# Mutating a minibinder against phage shock protein A

The target was bacterial phage shock protein A.

Target sequence: MTLKLKLDKAGKSRVDLLARVKLSHDKLKDLRERKASLEARALEALSKNVNPSLINEVAEEIARLENLITAEEQVLSNLEVSRDGVEKSSYSDSAAYRSV

Starting minibinder: MSEEEKEELIKRKAEEYFEKIMEKIEEELEKRDLSEEERKRLSLRILAKEGLKAMRKLAKEEGLTEEEGKEFNGEAFKLFFKRLQ

In silico complex, binder last:
Amino acid sequence: MTLKLKLDKAGKSRVDLLARVKLSHDKLKDLRERKASLEARALEALSKNVNPSLINEVAEEIARLENLITAEEQVLSNLEVSRDGVEKSSYSDSAAYRSV
Amino acid sequence: MSEEEKEELIKRKAEEYFEKIMEKIEEELEKRDLSEEERKRLSLRILAKEGLKAMRKLAKEEGLTEEEGKEFNGEAFKLFFKRLQ
């Protein structure tokens, strides 16, 4: 495999990884917005009338959203580590390539 | 255990767990610089999560039905909204 092909493959791998990072950020934004909206609506509704059935539904959904957010934060953290590793490798390869 | 005794157990346990959950809420609020709205939302979030854990643990320990567990959660939330006043 020529040096040019190795650099092109690394560039494509980095693009794919950046796309995954962006999707994870977008998913986290959506989940966080859904949770904040639920919490705000729950604070308003429950402050007026404490309904045991509604309380349990709200508590379950808040907990579910929290678990999804925590899991996705771990996914994003792992993707960012991988991205940073590719960036260091791509910089070194790009620096060698550019010195021509 | 009679229905009256079980209702009193649920109420007493809700008060006990609520105070422990409030301590955790206060600890988490101390770590952060939050607006008043953000403080209320974080407090509700912690209560919901910790309350469900406590409810499930209590239901296993005391053999509570699903409805009795919901009563526990209801009592904890009543205390929470009273504290917010």

All structures and binding outcomes described here are computational predictions, and none comes from an assay.

## 1. R41L

The first candidate replaced R41, in the binder's second helix, with leucine. The arginine lay against the target's E39 and L43 and formed a salt bridge with E39.

With R41L in place, predicted binding was much weaker than for the starting design, which remained the template. No reliable bound pose emerged. Leucine could plausibly have kept a contact with the target's L43, but it cannot pair with a carboxylate, so the loss of a charged partner for E39 was a likely cause.

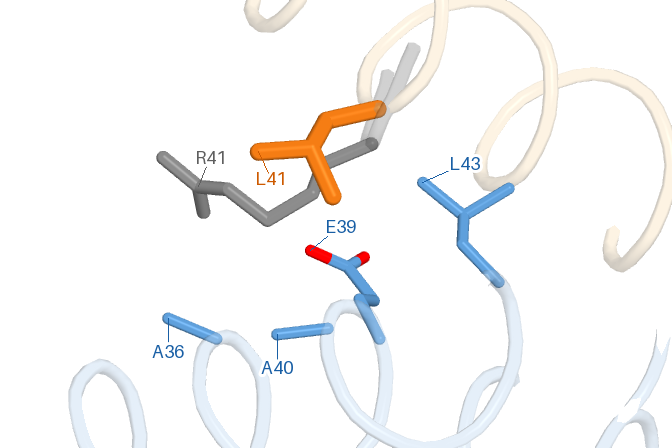
R41L near the target's A36, E39, A40 and L43, with the old side chain in gray, the new one in orange and target residues in blue. These views use one predicted model apiece and draw its polar contacts as dashes; a bond that most other predictions lack is treated as absent in the text.

## 2. R45S

One turn along the same helix, R45 became serine. The arginine touched the target's K35, E39, I62 and E66. It made salt bridges with the glutamates, but also brought its positive charge close to K35.

Our model suggested that R45S greatly enhanced recognition of the target, and this candidate became the template. The serine hydrogen-bonded to the target's K35, E39 and E66. A small neutral hydroxyl can both donate and accept hydrogen bonds, which probably suited this patch of mixed charge. Relief from crowding and from repulsion by K35 may have outweighed the lost salt bridges.

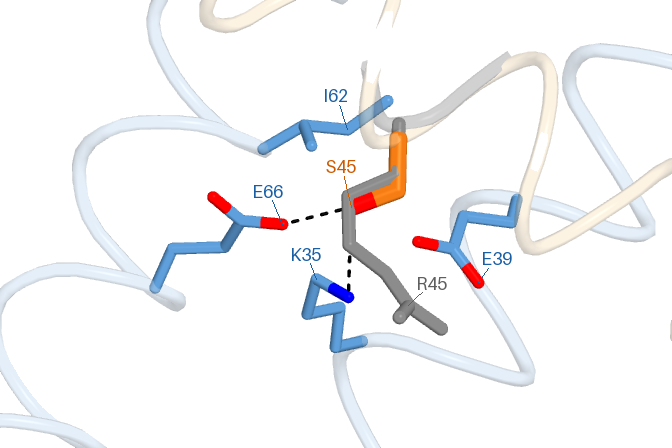
R45S with the target's K35, E39, I62 and E66.

## 3. L52M, K70L and F77L

In helix 2, the binder's L52 rested on the target's A59 and E60. In helix 3, K70 lay against the target's N56, with a backbone hydrogen bond to it, and F77 covered the target's I55 and A59.

Together, L52M, K70L and F77L tended to worsen predicted binding, so the template stayed. M52 now touched the target's N56 and A59, L70 moved to P52 and S53 without the hydrogen bond, and L77 met L46, V50 and I55. Farther away, the binder's L44 lost the target's E39, and S45 lost its bonds to K35 and E66. Such scattered changes suggested that the binder had shifted, though no single mutation could be blamed.

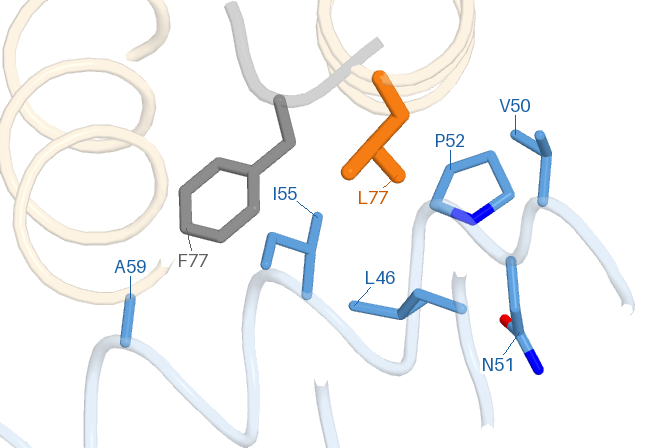
F77L with the target's L46, V50, N51, P52, I55 and A59.

## 4. L44I, S45K and N73R

The binder's L44 sat against the target's L43, I62 and E39, next to S45 and its hydrogen bonds. In helix 3, N73 hydrogen-bonded to the target's N56.

The combination of L44I, S45K and N73R appeared highly detrimental to predicted binding and was dropped. The model could not place it with confidence. Lysine put a long cation back near the target's K35, which was a reasonable suspect, but the branching of isoleucine or the bulk of arginine could also have mattered.

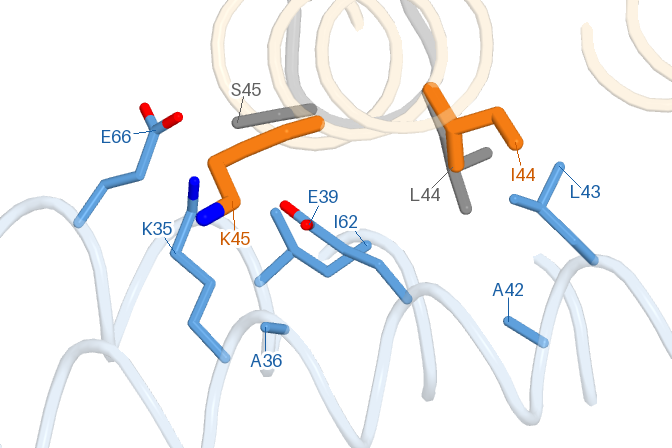
L44I and S45K laid onto the template's pose, with the target's K35, A36, E39, A42, L43, I62 and E66.

## 5. L42F, S45R and F81Y

This candidate enlarged the binder's L42, which had no stable target contact, and returned the hydrogen-bonding S45 to arginine. It also added a hydroxyl to F81, whose ring lay on the target's L43, L46 and S47.

In the model, the variant looked like a far worse binder than the template, which was kept. Its position on the target was uncertain. Arginine at 45 had already compared poorly with serine, so the reversion probably contributed, while the effects of L42F and F81Y could not be separated.

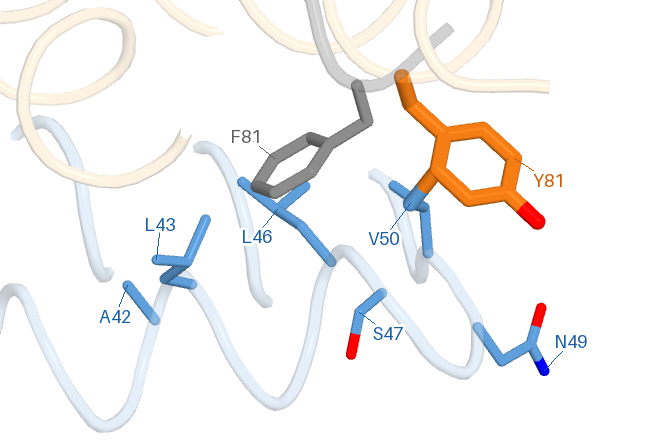
F81Y with the target's A42, L43, L46, S47, N49 and V50.

## 6. K40I, S45K and L52R

These mutations all fell in helix 2. K40 leaned on the target's L43, S45 bonded to the charged patch around K35, and L52 covered the target's A59 and E60.

Computational scoring placed the candidate far below the template, and it was set aside without a dependable pose. Arginine at 52 might in principle have reached the target's E60, but it also put a charge where leucine had covered an alanine. Lysine at 45 was again a possible liability, and the role of K40I was unresolved.

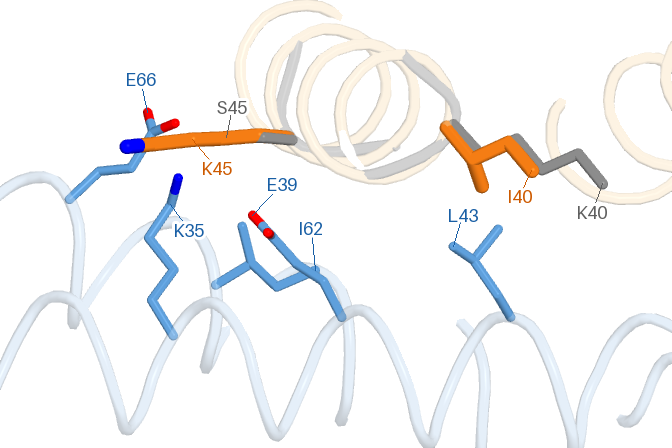
S45K and K40I laid onto the template's pose, with the target's K35, E39, L43, I62 and E66.

## 7. K49F, K78R and F80A

The binder's K49, in helix 2, had no persistent partner on the target. In helix 3, K78 touched the target's loop residue V50, and F80 only grazed L43.

With K49F, K78R and F80A in place, predicted binding was much weaker, and the template was unchanged. No convincing complex was obtained. The few original contacts did not explain so large a drop. Removing the ring at 80 might have disturbed the binder's own packing, but that was conjecture.

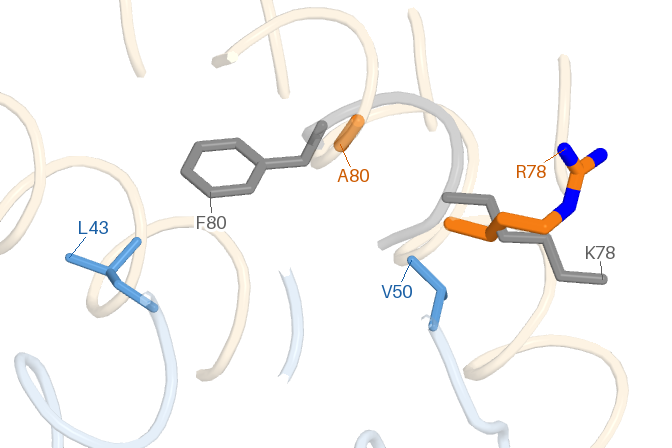
K78R and F80A with the target's L43 and V50.

## 8. F81Y

Here F81Y was made alone, changing the binder ring that lay across the target's L43, L46 and S47.

Our model suggested that the mutation severely hindered recognition, and it was not adopted. Y81 kept the target's L46 and S47 but lost L43, and its hydroxyl found no hydrogen-bond partner on the target. In this template, the tyrosine apparently gave up hydrophobic contact and received nothing for its polar group.

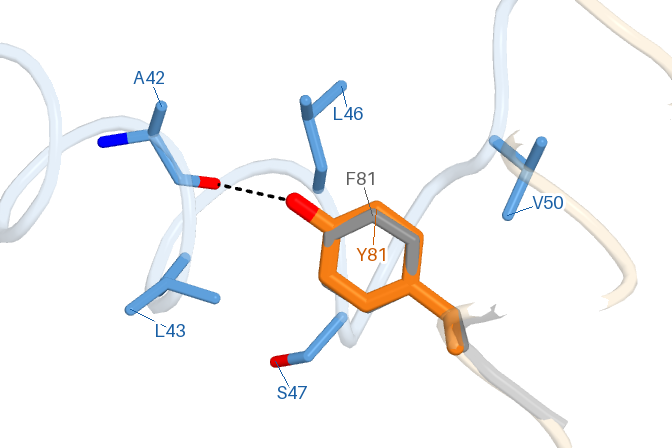
F81Y with the target's A42, L43, L46, S47 and V50.

## 9. K40R, S45G and K78Y

The binder's K40 and K78 touched the target's L43 and V50, respectively, while S45 offered its hydroxyl to K35, E39 and E66.

Taken together, K40R, S45G and K78Y tended to worsen predicted binding sharply, leaving the template in place. The bound arrangement was poorly defined. Glycine removes the hydroxyl and tends to destabilize helices, so smallness alone may not have been enough at 45, although either accompanying mutation could have been responsible.

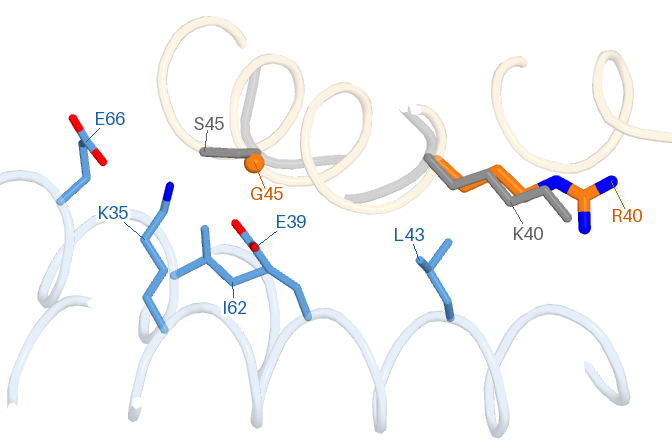
S45G and K40R with the target's K35, E39, L43, I62 and E66.

## 10. L44M, L52F and K70R

This candidate altered the binder's L44, which met the target's E39, L43 and I62, and L52, which met A59 and E60. It also lengthened K70, beside the target's N56.

The set appeared strongly detrimental to computed binding and was discarded. There was no trustworthy pose to inspect. Each mutation preserved the residue's broad chemical class, which hinted that side-chain shape mattered at one or more of these sites.

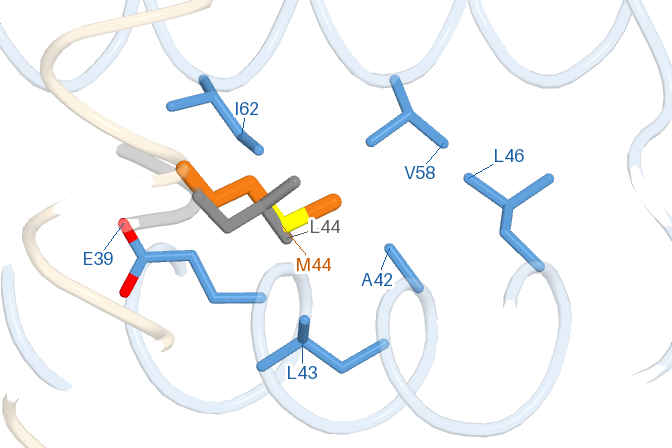
L44M with the target's E39, A42, L43, L46, V58 and I62.

## 11. L44V

L44V on its own shortened the binder leucine that spanned the target's E39, L43 and I62.

The modelled variant looked like a much worse binder than the template and was not retained. V44 reached only the target's L43, and the binder's R41 lost contact with A36. New contacts from S45 to the target's E39 and from F77 to L46 evidently did not compensate. Valine was probably too short to bridge from L43 to I62 on the neighboring target helix.

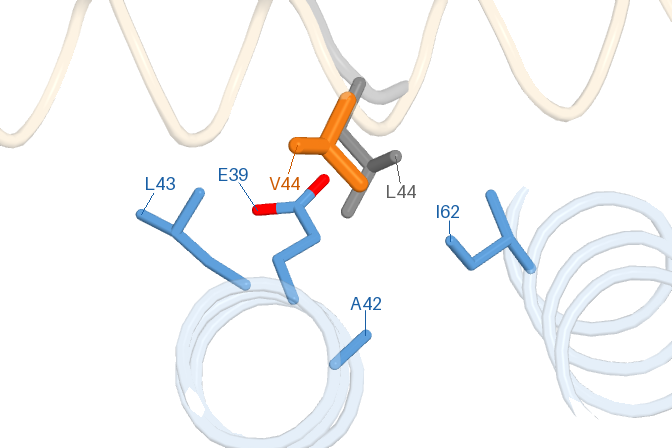
L44V with the target's E39, A42, L43 and I62.

## 12. L44A, F77G and L84K

Alanine replaced the binder's bridging L44, and glycine replaced F77, which covered the target's I55 and A59. Near the C-terminus, L84, in marginal contact with the target's L43, became lysine.

Scoring of the prediction put this candidate far below the template, which stood. The model settled on no clear binding mode. Stripping so much hydrophobic surface from both contacting helices was the likely problem, consistent with the result for valine at 44, though the individual costs were unknown.

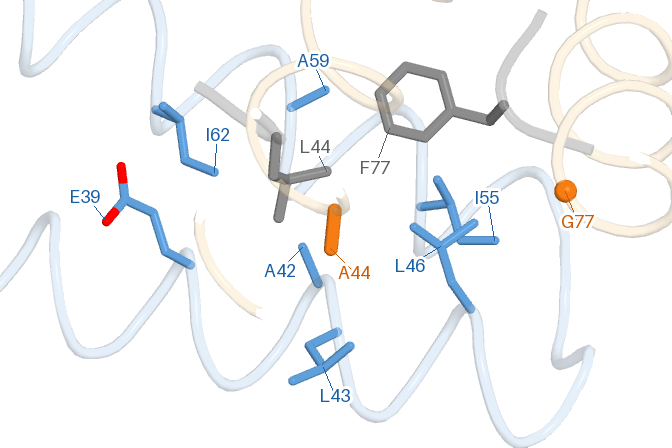
L44A and F77G with the target's E39, A42, L43, L46, I55, A59 and I62.

## 13. F80W

The binder's F80, which just brushed the target's L43, was enlarged to tryptophan.

With F80W in place, predicted binding was far weaker than for the template, so phenylalanine stayed. W80 did settle against the target's L43, but the binder's neighboring F81 lost its own contact with that leucine. The larger ring seemed to displace a more useful interaction.

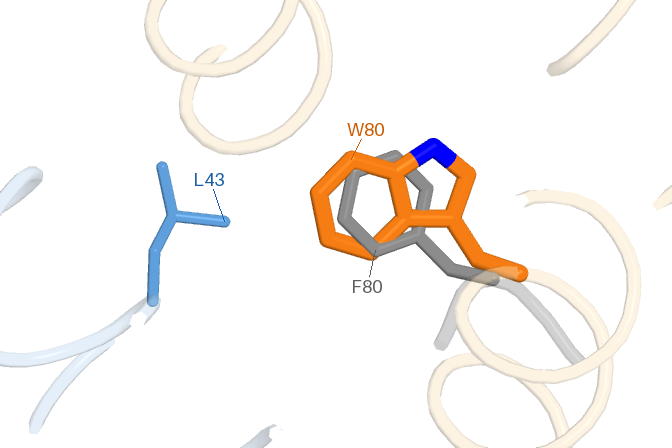
F80W with the target's L43.

## 14. K49R, K78L and F80Y

The positions changed here were the binder's K49, with no regular target contact, K78, against the target's V50, and F80, at the fringe of L43.

Our model suggested that the combination greatly hindered recognition, and it was not carried forward. R49 gained a salt bridge with the target's E66, while the binder's S45 lost its hydrogen bond to that glutamate. L78 still touched V50, and Y80 had no lasting target contact. These modest changes did not account for the size of the drop, but an added salt bridge clearly did not guarantee a better prediction.

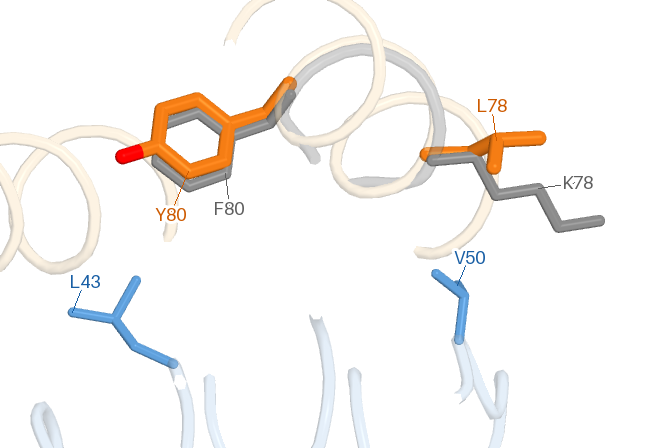
K78L and F80Y with the target's L43 and V50.

## 15. M55K, N73L and F81Y

The binder's M55, in helix 2, made only glancing contact with the target's N56, to which N73 hydrogen-bonded from helix 3. F81 lay on the target's L43, L46 and S47.

Together, M55K, N73L and F81Y tended to improve predicted binding, and the candidate became the new template. K55 now hydrogen-bonded to the target's N56, while L73 lay against I55 and N56. Y81 preserved the phenylalanine's contacts, including L43, and hydrogen-bonded to the backbone of the target's A42. The binder's S45 lost its bond to E66.

The target's N56 thus kept a polar partner while I55 gained hydrophobic cover. Since F81Y alone had scored very poorly, the other mutations may have seated the helix so that the hydroxyl could be satisfied. The gain could be credited only to the set.

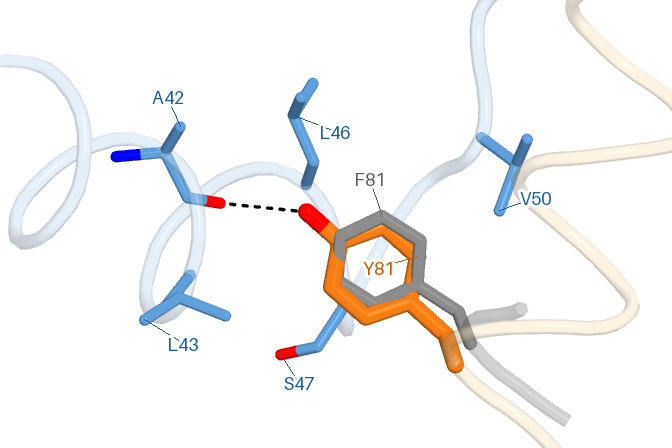
F81Y with the target's A42, L43, L46, S47 and V50.

## 16. F80W

F80W was tried on the new template, where the binder's F80 again made only slight contact with the target's L43.

The mutation appeared detrimental to predicted binding and was left out. W80 touched the target's L43 and L46, and the binder's F77 also gained L46. However, the binder's K40 and Y81 both lost L43, and Y81 lost its hydrogen bond to the A42 backbone. In both templates, tryptophan seemed to gain its contacts at the expense of residue 81.

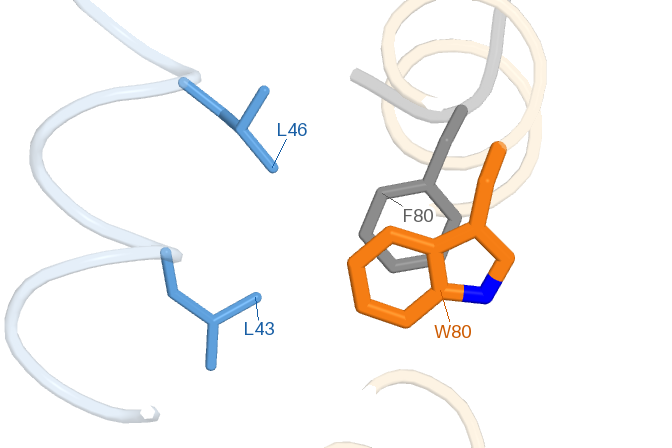
F80W with the target's L43 and L46.

## 17. L44V, K60R and K70I

This candidate shortened the binder's L44, still against the target's E39, L43 and I62. It also changed K60, which had no consistent target contact, and K70, which touched the target's N56 and shared a backbone hydrogen bond with it.

The variant looked like a worse binder in the model, and the template was kept. V44 held the target's E39 and L43 but again missed I62. I70 touched P52 and N56 without the hydrogen bond, and R60 remained unengaged. The binder's F77 gained the target's L46, while Y81 lost L43 and its bond to A42. The short valine probably contributed, though the change at 70 may have too.

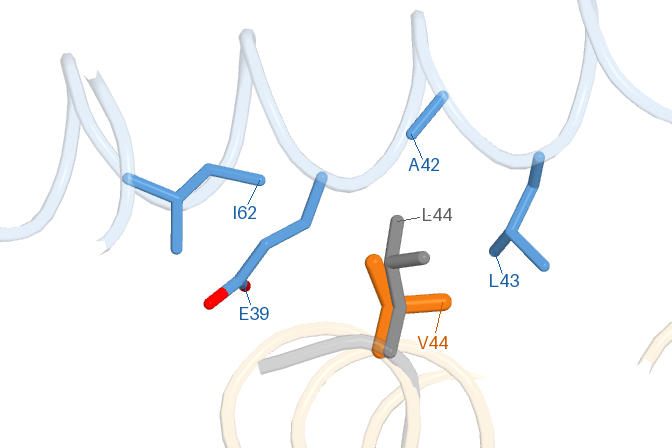
L44V with the target's E39, A42, L43 and I62.

## 18. E30A

E30A removed a negative charge from the binder's first helix, at a position with no sustained target contact.

Computational scoring placed it about level with the template, which was retained. A30 was likewise clear of the target, as expected for a site away from the interface.

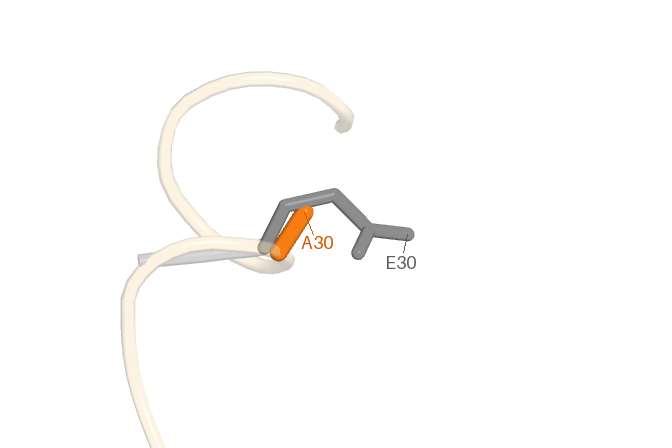
E30A, with no target residue close enough to be drawn.

## The best design

Candidate 15 was the best overall. It carried R45S, M55K, N73L and F81Y, had a confidently modelled interface, and was predicted to bind far better than the starting design.

Final sequence: MSEEEKEELIKRKAEEYFEKIMEKIEEELEKRDLSEEERKRLSLSILAKEGLKAKRKLAKEEGLTEEEGKEFLGEAFKLFYKRLQ

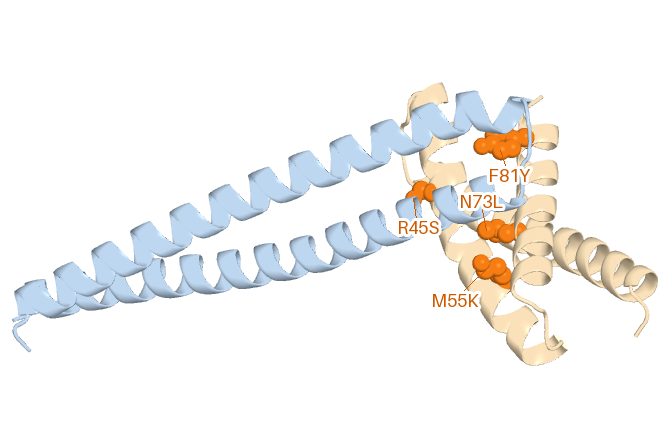
The final complex, with the target in pale blue, the binder in pale orange and side chains that differ from the start as orange spheres.

## What this target wants from a binder

The predictions favored hydrophobic coverage of the target's helices by the binder's second and third helices. Leucine at binder position 44 bridged the target's L43 and I62, where valine fell short. The binder's A48, L52, L73 and F77 covered the surface formed by I55, A59 and I62, while K40 and K78 touched L43 and V50 at the edges. Most of these positions were changed only in combination, and A48 not at all, so their individual preferences remained uncertain.

Around that core, the predictions favored arginine at binder position 41, beside the target's E39, and serine at 45, hydrogen-bonded to K35. The target's N56 was best served by K55 and K70, with L73 alongside. Position 81 suited an aromatic ring over the target's L43, L46 and S47, with tyrosine favored only in the company of K55 and L73, where it reached the A42 backbone.

The predictions argued against leucine at binder position 41, a long cation at 45, a shortened side chain at 44 and tryptophan at 80. Added contacts tended not to help when they cost the binder its existing hold on the target's L43.